# Design review: a minibinder for an Acinetobacter acetyltransferase

Target, a GNAT family N-acetyltransferase from Acinetobacter: MTIIQVTLTDIKTIQQVGTQSYYESFLDLWTKDGIKKFIEKAYSLPKLRNDLKDKEIYWFLCLDNMGNCIGIAKIILNAIDESKAVLEKIYFLEEVKGKGYAQELIQFLITFLKSEKQISLTLEVLQNNVRAISFYKKQDFVIEEAKPYSTDRCEIGMYTMTRQL

Starting binder, 63 residues: ESLIDYMDDIDRRALASILRRRREVLLNPDPGSREKADELDRRFNRLKEKLEEKRDGYHDRIV

Folding the sequences together gives this model.
Amino acid sequence: MTIIQVTLTDIKTIQQVGTQSYYESFLDLWTKDGIKKFIEKAYSLPKLRNDLKDKEIYWFLCLDNMGNCIGIAKIILNAIDESKAVLEKIYFLEEVKGKGYAQELIQFLITFLKSEKQISLTLEVLQNNVRAISFYKKQDFVIEEAKPYSTDRCEIGMYTMTRQL
Amino acid sequence: ESLIDYMDDIDRRALASILRRRREVLLNPDPGSREKADELDRRFNRLKEKLEEKRDGYHDRIV
């Protein structure tokens, strides 16, 4: 798997993979209109252009050996405090899940974040996503907090998980 | 409805950090203080946008 930093020429790829991966993983969290409105805002051209102008926001593409994008990630440096980064998005297409790509991407992000002098990485995960929680624990993340989270269809909780770098 | 009502503990820590750092820049100006202030303004605008998304019901950090 090859990991590259996103530029403005990659916006369509982010929109396509972001939309597909979100529908595959979270369709049942939302009403039909709710998920559509969420996707339209989260992956809008203005939003993505603004992200790419921000010196502290990094988007990445994960490419297979054929050059096809199979996953995306977004991190924000200094998001909580100086040197405390956030992993805001990490999504893979369903067809590639369970192949160790998420672990490879996390290791890449850790190396990148260390080079950017970050000392911790924080993420938020649904409390009912037992598989993701187990994966993050294996990657040395620990649960720090529980907090409420809801969509237009569901009330669910989230965990905040943090890894020291 | 105030944006403050949508803040979680991470948001409150981020705001406190921004405000503290901005005060430090004002009280101890040096070469590069303008760039530091611009950086903090970007972080504040990012936090504000996040809170607006939470208020409007479409913020998502699910991983």

The site spanned target helices, strands and loops. Binder helix 1 lay along the target's Ile80 to Glu82 loop, and helix 2 faced the target's Asp54, Glu56 and Lys47. The binder's C-terminal tail reached the target's Phe26, Phe38, Tyr91 and Tyr149 and its strand around Glu124.

All structures and outcomes here were computed, with nothing measured in a lab. Each step mutated the parent, meaning the best binder so far, and was compared with it.

## 1. Binder positions 17, 46 and 62

The mutations were Ser17 to Arg, Arg46 to Lys and Ile62 to Tyr. In helix 1, Ser17 had hydrogen-bonded to target Asp81. In helix 2, Arg46 had formed salt bridges with target Asp54 and Glu56 and rested against Ile57 and Ile76. In the tail, Ile62 had touched target Phe26, Leu126 and Tyr149.

The predicted loss was large, and the parent stayed. The variant could not be placed reliably on the target, and no single mutation could be blamed.

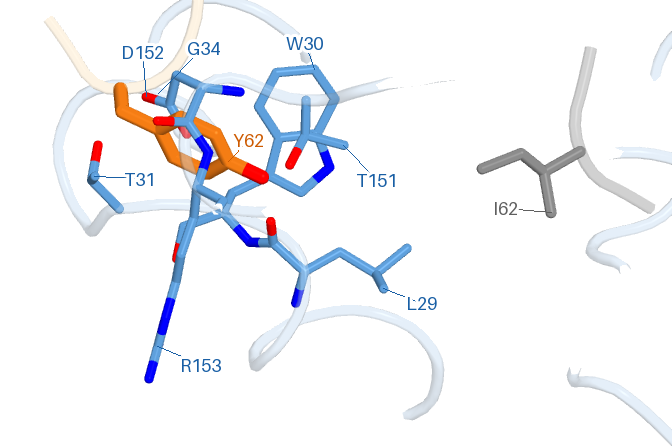
Ile62 to Tyr, overlaid on the parent's pose near target Leu29, Trp30 and Asp152, with the old side chain gray, the new one orange and target residues blue. Here and below, any dashes link polar atoms that lie close in one sampled model; the text counts only contacts that most of the models share.

## 2. Binder position 53

Glu53, a helix 2 residue paired with target Lys47, was changed to Asp.

The mutation was predicted to be neutral and was not kept. The shorter acid paired with target Lys41 instead, so one salt bridge probably made up for the other.

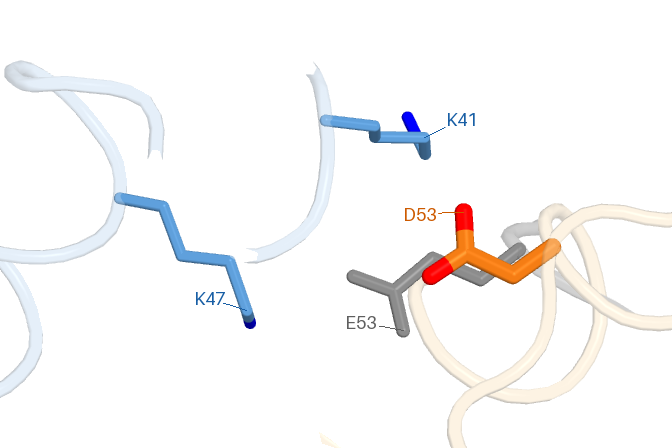
Glu53 to Asp, with target Lys41 and Lys47.

## 3. Binder position 62

Ile62 was changed to Leu. Besides its hydrophobic contacts, it had made a backbone hydrogen bond to target Tyr91.

The variant ranked level with the parent, which was retained. Leu preserved those interactions and added target Met158, suggesting that this pocket accepted either shape of an equally sized aliphatic side chain.

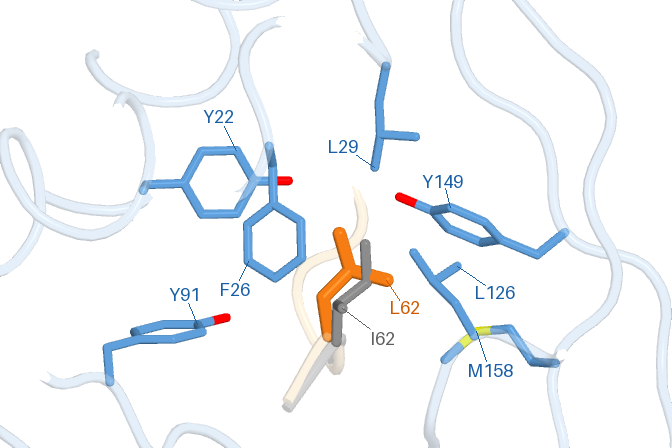
Ile62 to Leu, among target Phe26, Tyr91, Leu126, Tyr149 and Met158.

## 4. Binder positions 10, 17 and 62

This step combined Ile10 to Tyr, Ser17 to Glu and Ile62 to Val. Ile10, in helix 1, had touched target Ile80 and Thr160, Ser17 had bonded to target Asp81, and Ile62 had occupied the hydrophobic pocket.

The combination underperformed in silico and was dropped. Tyr10 added contacts with target Thr122 and Glu144, and Val62 kept the same partners as Ile. Glu17 lost the hydrogen bond, and binder Arg20 lost its salt bridge to target Asp81. Placing acid against acid was a plausible cause, though it was not isolated.

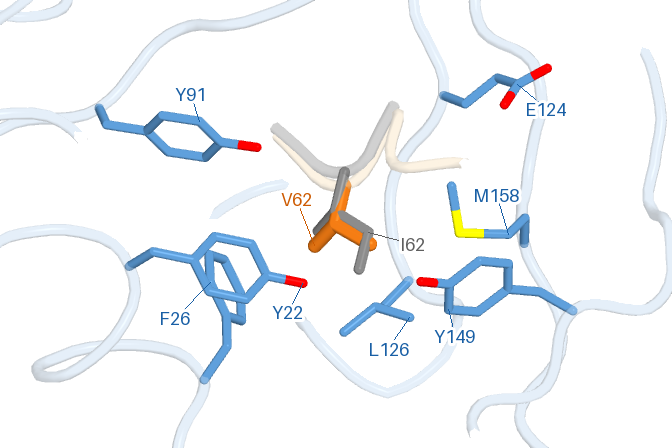
Ile62 to Val, with target Phe26, Tyr91, Leu126 and Tyr149.

## 5. Binder positions 20, 46 and 61

The mutations were Arg20 to Gly, Arg46 to Glu and Arg61 to Tyr. Arg20 in helix 1 had paired with target Asp81, Arg46 with target Asp54 and Glu56, and Arg61 in the tail had lain against target Glu124.

The set was predicted to be strongly deleterious and was discarded. No dependable pose emerged. Removing three positive charges beside target acids, and reversing one of them, probably spoiled the electrostatic match.

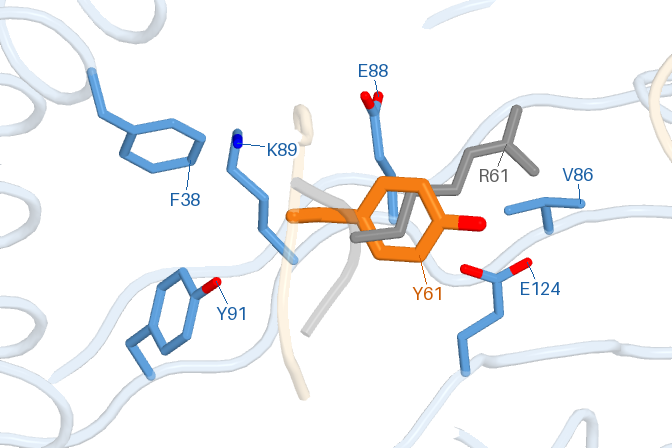
Arg61 to Tyr, near target Glu88, Lys89 and Glu124.

## 6. Binder positions 20 and 39

Arg20 was changed to Glu and Glu39 to Phe. Arg20 had supplied a salt bridge to target Asp81, while Glu39 in helix 2 had sat near the similarly charged target Glu56.

The pair ranked lower, leaving the parent in place. Phe39 lay against target Lys55 and Glu56, but Glu20 had no lasting partner, and binder Arg13 left target Ile80. A loosened helix 1 may have outweighed the new packing.

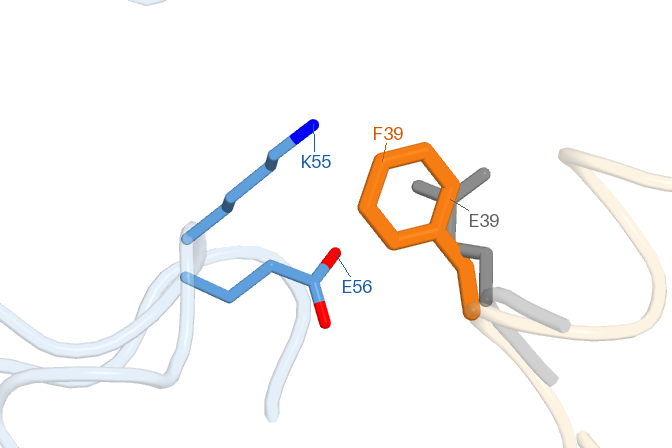
Glu39 to Phe, beside target Lys55 and Glu56.

## 7. Binder position 46

Arg46, which had bridged target Asp54 and Glu56 and touched Ile57 and Ile76, was changed to His.

This single mutation brought a large predicted loss and was rejected. The binder no longer had a credible pose. Shorter and mostly uncharged, His probably could not engage both acids as the long, positive Arg had.

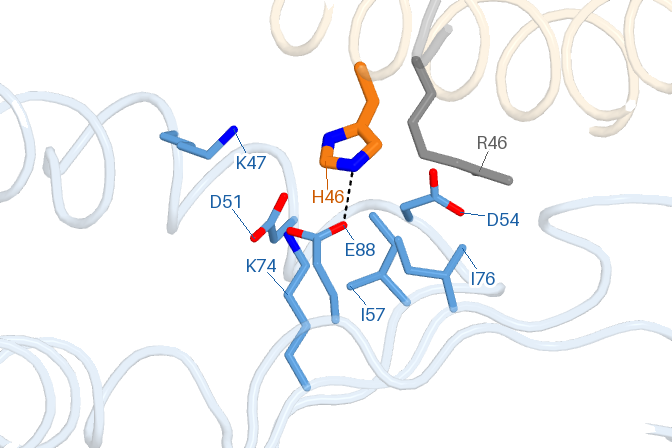
Arg46 to His, near target Asp54, Ile57 and Ile76.

## 8. Binder positions 17 and 63

Ser17 to Arg was combined with Val63 to Lys. Ser17 had bonded to target Asp81. The terminal Val63 had nestled among target Lys89, Ile90, Leu123 and Tyr136, with a backbone hydrogen bond to target Glu124.

The variant ranked far lower and was set aside. Its position on the target was uncertain. A charge in Val's largely hydrophobic niche could have been costly, but Arg17, also present in step 1, remained a suspect.

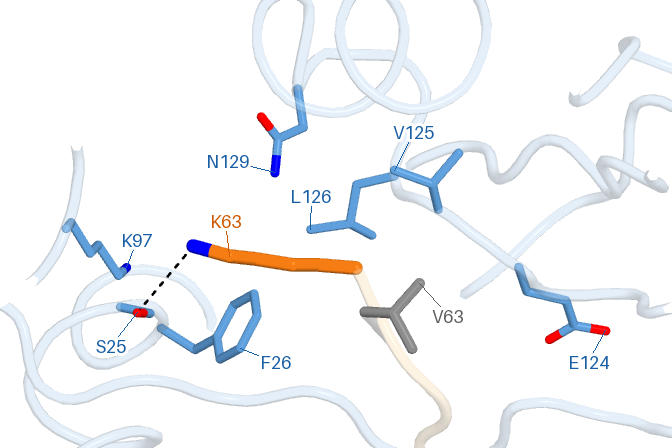
Val63 to Lys, near target Phe26, Glu124, Val125 and Leu126.

## 9. Binder positions 42 and 43

In helix 2, Arg42 and Arg43 were each changed to Gln. Arg42 had only grazed target Lys55, whereas Arg43 had formed salt bridges with target Glu56 and Glu82 and touched Asn78.

The result was a predicted loss, so the parent stood. Gln42 touched target Asp54 and Gln43 hydrogen-bonded to target Glu56. These uncharged contacts apparently made poor substitutes for salt bridges on such an acidic surface.

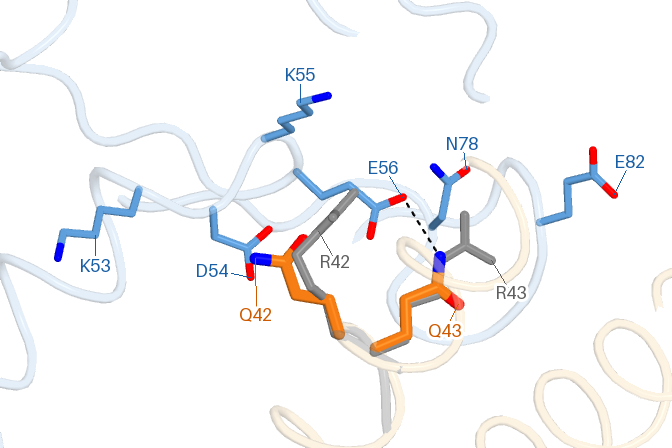
Arg42 to Gln and Arg43 to Gln, with target Asp54, Lys55, Glu56 and Glu82.

## 10. Binder positions 54 and 59

The mutations were Lys54 to Arg and His59 to Ser. Lys54 in helix 2 had sat near the positive target Lys147, and His59 in the tail had brushed target Phe38 and Tyr149.

Together they were predicted to be deleterious and were not kept. Both new residues had the same neighbors as before. Elsewhere, binder Tyr58 left target Phe38 and binder Arg13 left target Ile80, but other contacts formed, leaving no clear explanation.

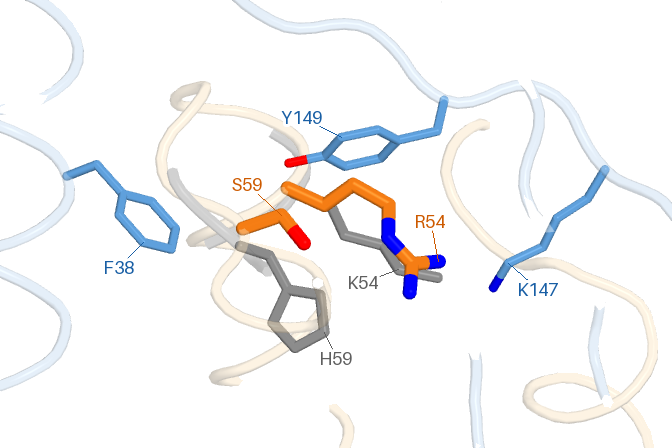
His59 to Ser and Lys54 to Arg, with target Phe38, Lys147 and Tyr149.

## 11. Binder position 58

Tyr58, a tail residue resting on target Phe38 and Lys41, was changed to Lys.

The mutant underperformed the parent in silico and was dropped. Lys58 made no persistent contact with the target. It probably missed the ring's packing surface, and its charge may have been unwelcome near target Lys41.

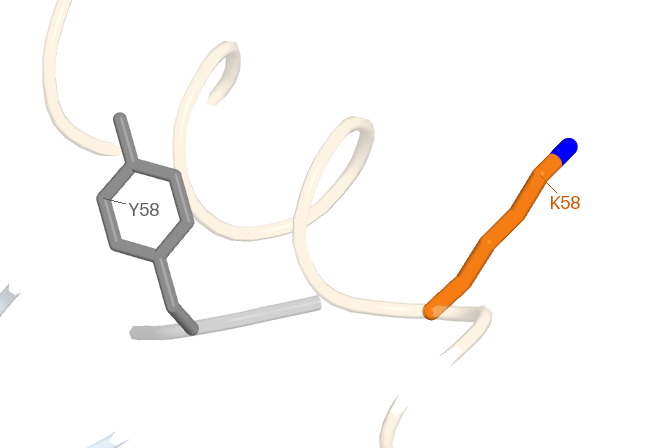
Tyr58 to Lys, with the parent overlaid on the new pose and no target residue near enough to draw.

## 12. Binder positions 10 and 62

Ile10 was changed to Met and Ile62 to Phe. Ile10 had touched target Ile80 and Thr160, and Ile62 had touched target Phe26, Leu126 and Tyr149.

The pair was predicted to be beneficial and became the parent. Met10 kept target Ile80 and exchanged Thr160 for Glu124. Phe62 retained the old contacts and added target Leu29, Val125 and Met158. Fuller occupation of the pocket was a likely reason, although Met10 may have contributed.

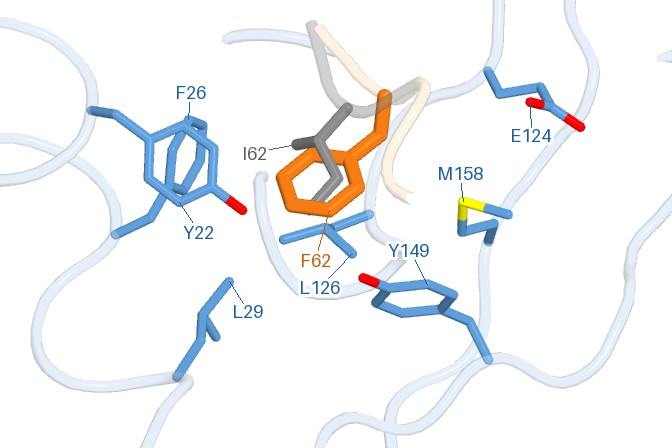
Ile62 to Phe, among target Phe26, Leu29, Leu126, Tyr149 and Met158.

## 13. Binder positions 43 and 46

This step combined Arg43 to Asp with Arg46 to Tyr. Between them, the two arginines had formed salt bridges with target Asp54, Glu56 and Glu82.

The variant ranked far below the parent and was discarded. No trustworthy complex was predicted. As in steps 7 and 9, the acidic patch appeared to need positive partners, and Asp43 probably added repulsion.

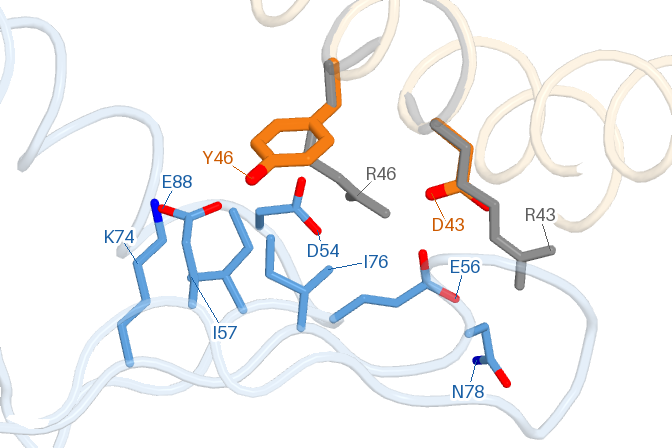
Arg43 to Asp and Arg46 to Tyr, overlaid on the parent's pose near target Asp54, Glu56, Ile57 and Asn78.

## 14. Binder positions 9, 21 and 53

The mutations were Asp9 to Ser, Arg21 to Ile and Glu53 to Asp. In helix 1, Asp9 had sat near the acidic target Glu145 and Arg21 had lain against target Glu82. Glu53 had paired with target Lys47.

The trio gave a predicted gain and was carried forward. Ser9 hydrogen-bonded to target Glu145, Ile21 still touched target Glu82, and Asp53 switched to target Lys41. Since Asp53 alone had been neutral, the helix 1 changes were likelier sources, perhaps because Ser9 replaced repulsion with a hydrogen bond.

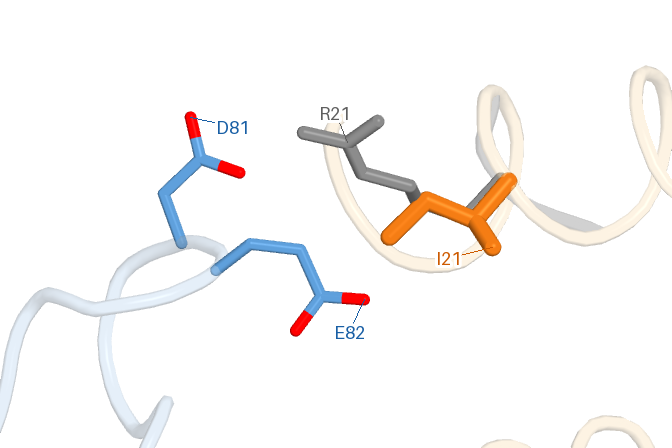
Arg21 to Ile, beside target Asp81 and Glu82.

## 15. Binder position 59

His59, whose contact in this parent was a backbone hydrogen bond to target Tyr149, was changed to Asp.

The mutant outperformed the parent in silico and replaced it. Asp59 kept that bond, and binder Phe62 gained contact with target Glu124. However, Asp59 itself lay near that same acid, so the contacts did not readily explain the gain. Asp may have favored a suitable tail conformation.

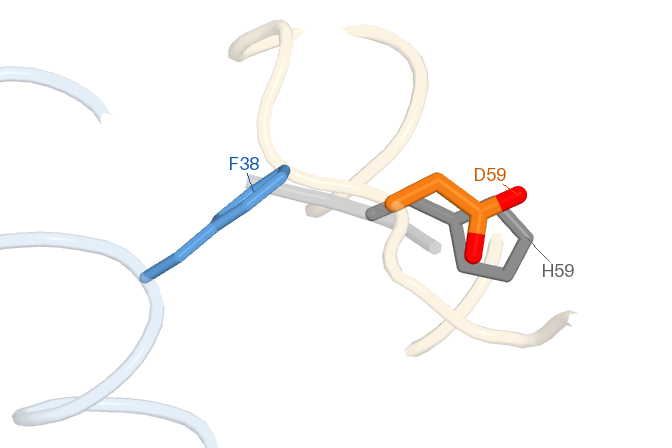
His59 to Asp, with target Phe38.

## 16. Binder position 59

The new Asp59, bonded through its backbone to target Tyr149 and close to target Glu124, was changed to Ile.

The predicted loss was large, and Asp59 stayed. Ile59 had no stable target contact. Binder Tyr58 also left target Phe38, and binder Asp60 lost its salt bridge to target Lys89. The branched hydrophobic residue probably disturbed the shape of the surrounding tail.

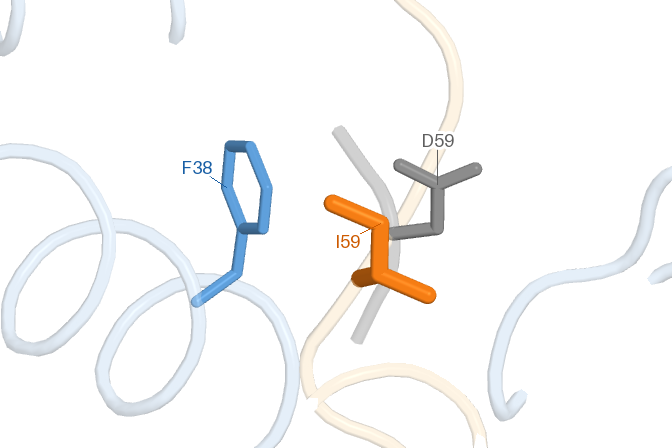
Asp59 to Ile, with target Phe38.

## 17. Binder positions 39, 58 and 62

The mutations were Glu39 to Leu, Tyr58 to Phe and Phe62 to Pro. Glu39 had been near target Glu56, and Tyr58 had rested on target Lys37 and Phe38. Phe62 had touched target Tyr22, Phe26, Glu124, Leu126, Tyr149 and Met158.

The combination ranked lower and was not adopted. Leu39 touched target Glu56, and Phe58 added target Lys41. Pro62 kept the backbone bond to target Tyr91 but lost Tyr22, Phe26 and Glu124, suggesting an underfilled pocket.

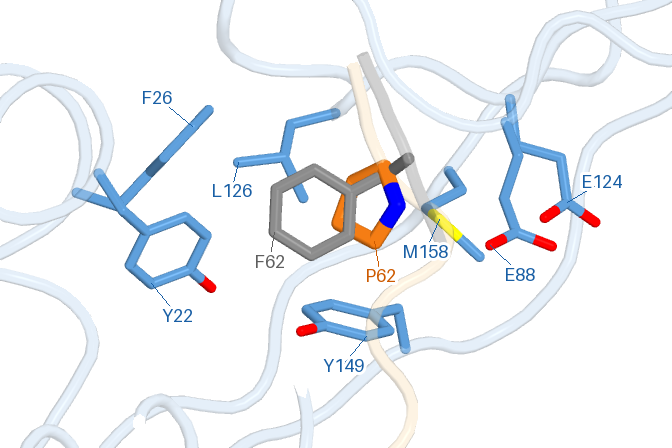
Phe62 to Pro, with target Tyr22, Phe26, Leu126, Tyr149 and Met158.

## 18. Binder positions 39 and 58

Glu39 to Leu and Tyr58 to Phe were tried with Phe62 intact. The old residues had again been beside target Glu56 and against target Lys37 and Phe38, respectively.

The pair was predicted to be neutral, and the parent remained. Leu39 and Phe58 made the same contacts as in step 17, so the Tyr hydroxyl appeared dispensable. The comparison also pointed to Pro62 as the cause of that step's loss.

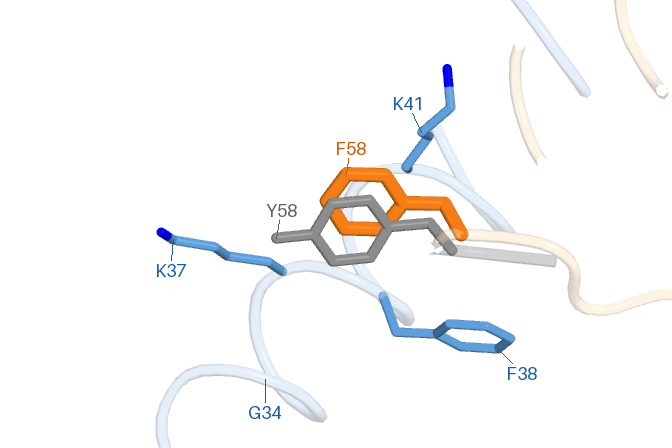
Tyr58 to Phe, against target Lys37, Phe38 and Lys41.

## 19. Binder positions 24, 58 and 62

This step combined Glu24 to Ala, Tyr58 to Phe and Phe62 to Pro. Glu24 in helix 1 had no regular target partner, Tyr58 had touched target Lys37 and Phe38, and Phe62 had filled the pocket.

The set was predicted to be strongly deleterious and was rejected. Ala24 also lacked a partner, Phe58 touched target Lys37 and Lys41 but not Phe38, and Pro62 only skimmed the pocket, without the bond to target Tyr91. The tail had probably loosened, though why it did so more than in step 17 was unclear.

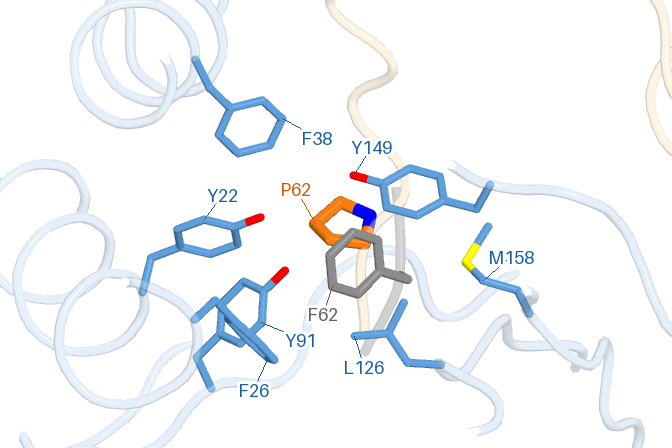
Phe62 to Pro, near target Tyr22, Phe26, Tyr91 and Tyr149.

## The best design and what the target favors

The best design came from step 15. It carried Asp9 to Ser, Ile10 to Met, Arg21 to Ile, Glu53 to Asp, His59 to Asp and Ile62 to Phe. It ranked far higher than the start, with a confidently predicted interface.

Final binder: ESLIDYMDSMDRRALASILRIRREVLLNPDPGSREKADELDRRFNRLKEKLEDKRDGYDDRFV

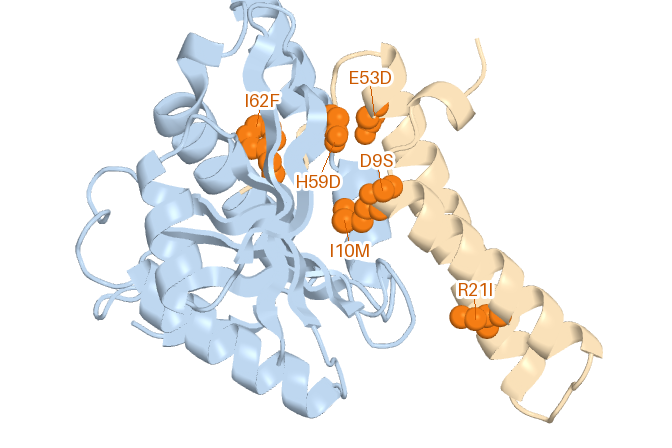
The whole final complex, with the target pale blue, the binder pale orange and side chains that differ from the start as orange spheres.

On helix 2, the predictions favored arginines facing target Asp54, Glu56 and Glu82. Binder Arg46 had the clearest support, since every variant replacing it lost a reliable pose, and the Arg42 and Arg43 pair also seemed worth keeping. Either acid served at binder position 53.

In the tail, they favored an aromatic ring at 58 against target Phe38, Asp at 59, and a sizeable hydrophobic residue at 62 among target Phe26, Leu126 and Tyr149, with Phe in the best design. Val63 beside target Leu123 and Tyr136 was replaced only in combination, so its support was weaker.

On helix 1, also judged only from combined mutations, they favored Ser9 by target Glu145, a hydrophobic residue at 10 against target Ile80, and Ser17 and Arg20 facing target Asp81. The choices to avoid, by these predictions, were acids facing target Asp81 or in place of the helix 2 arginines, Lys at 58, Ile at 59 and Pro at 62.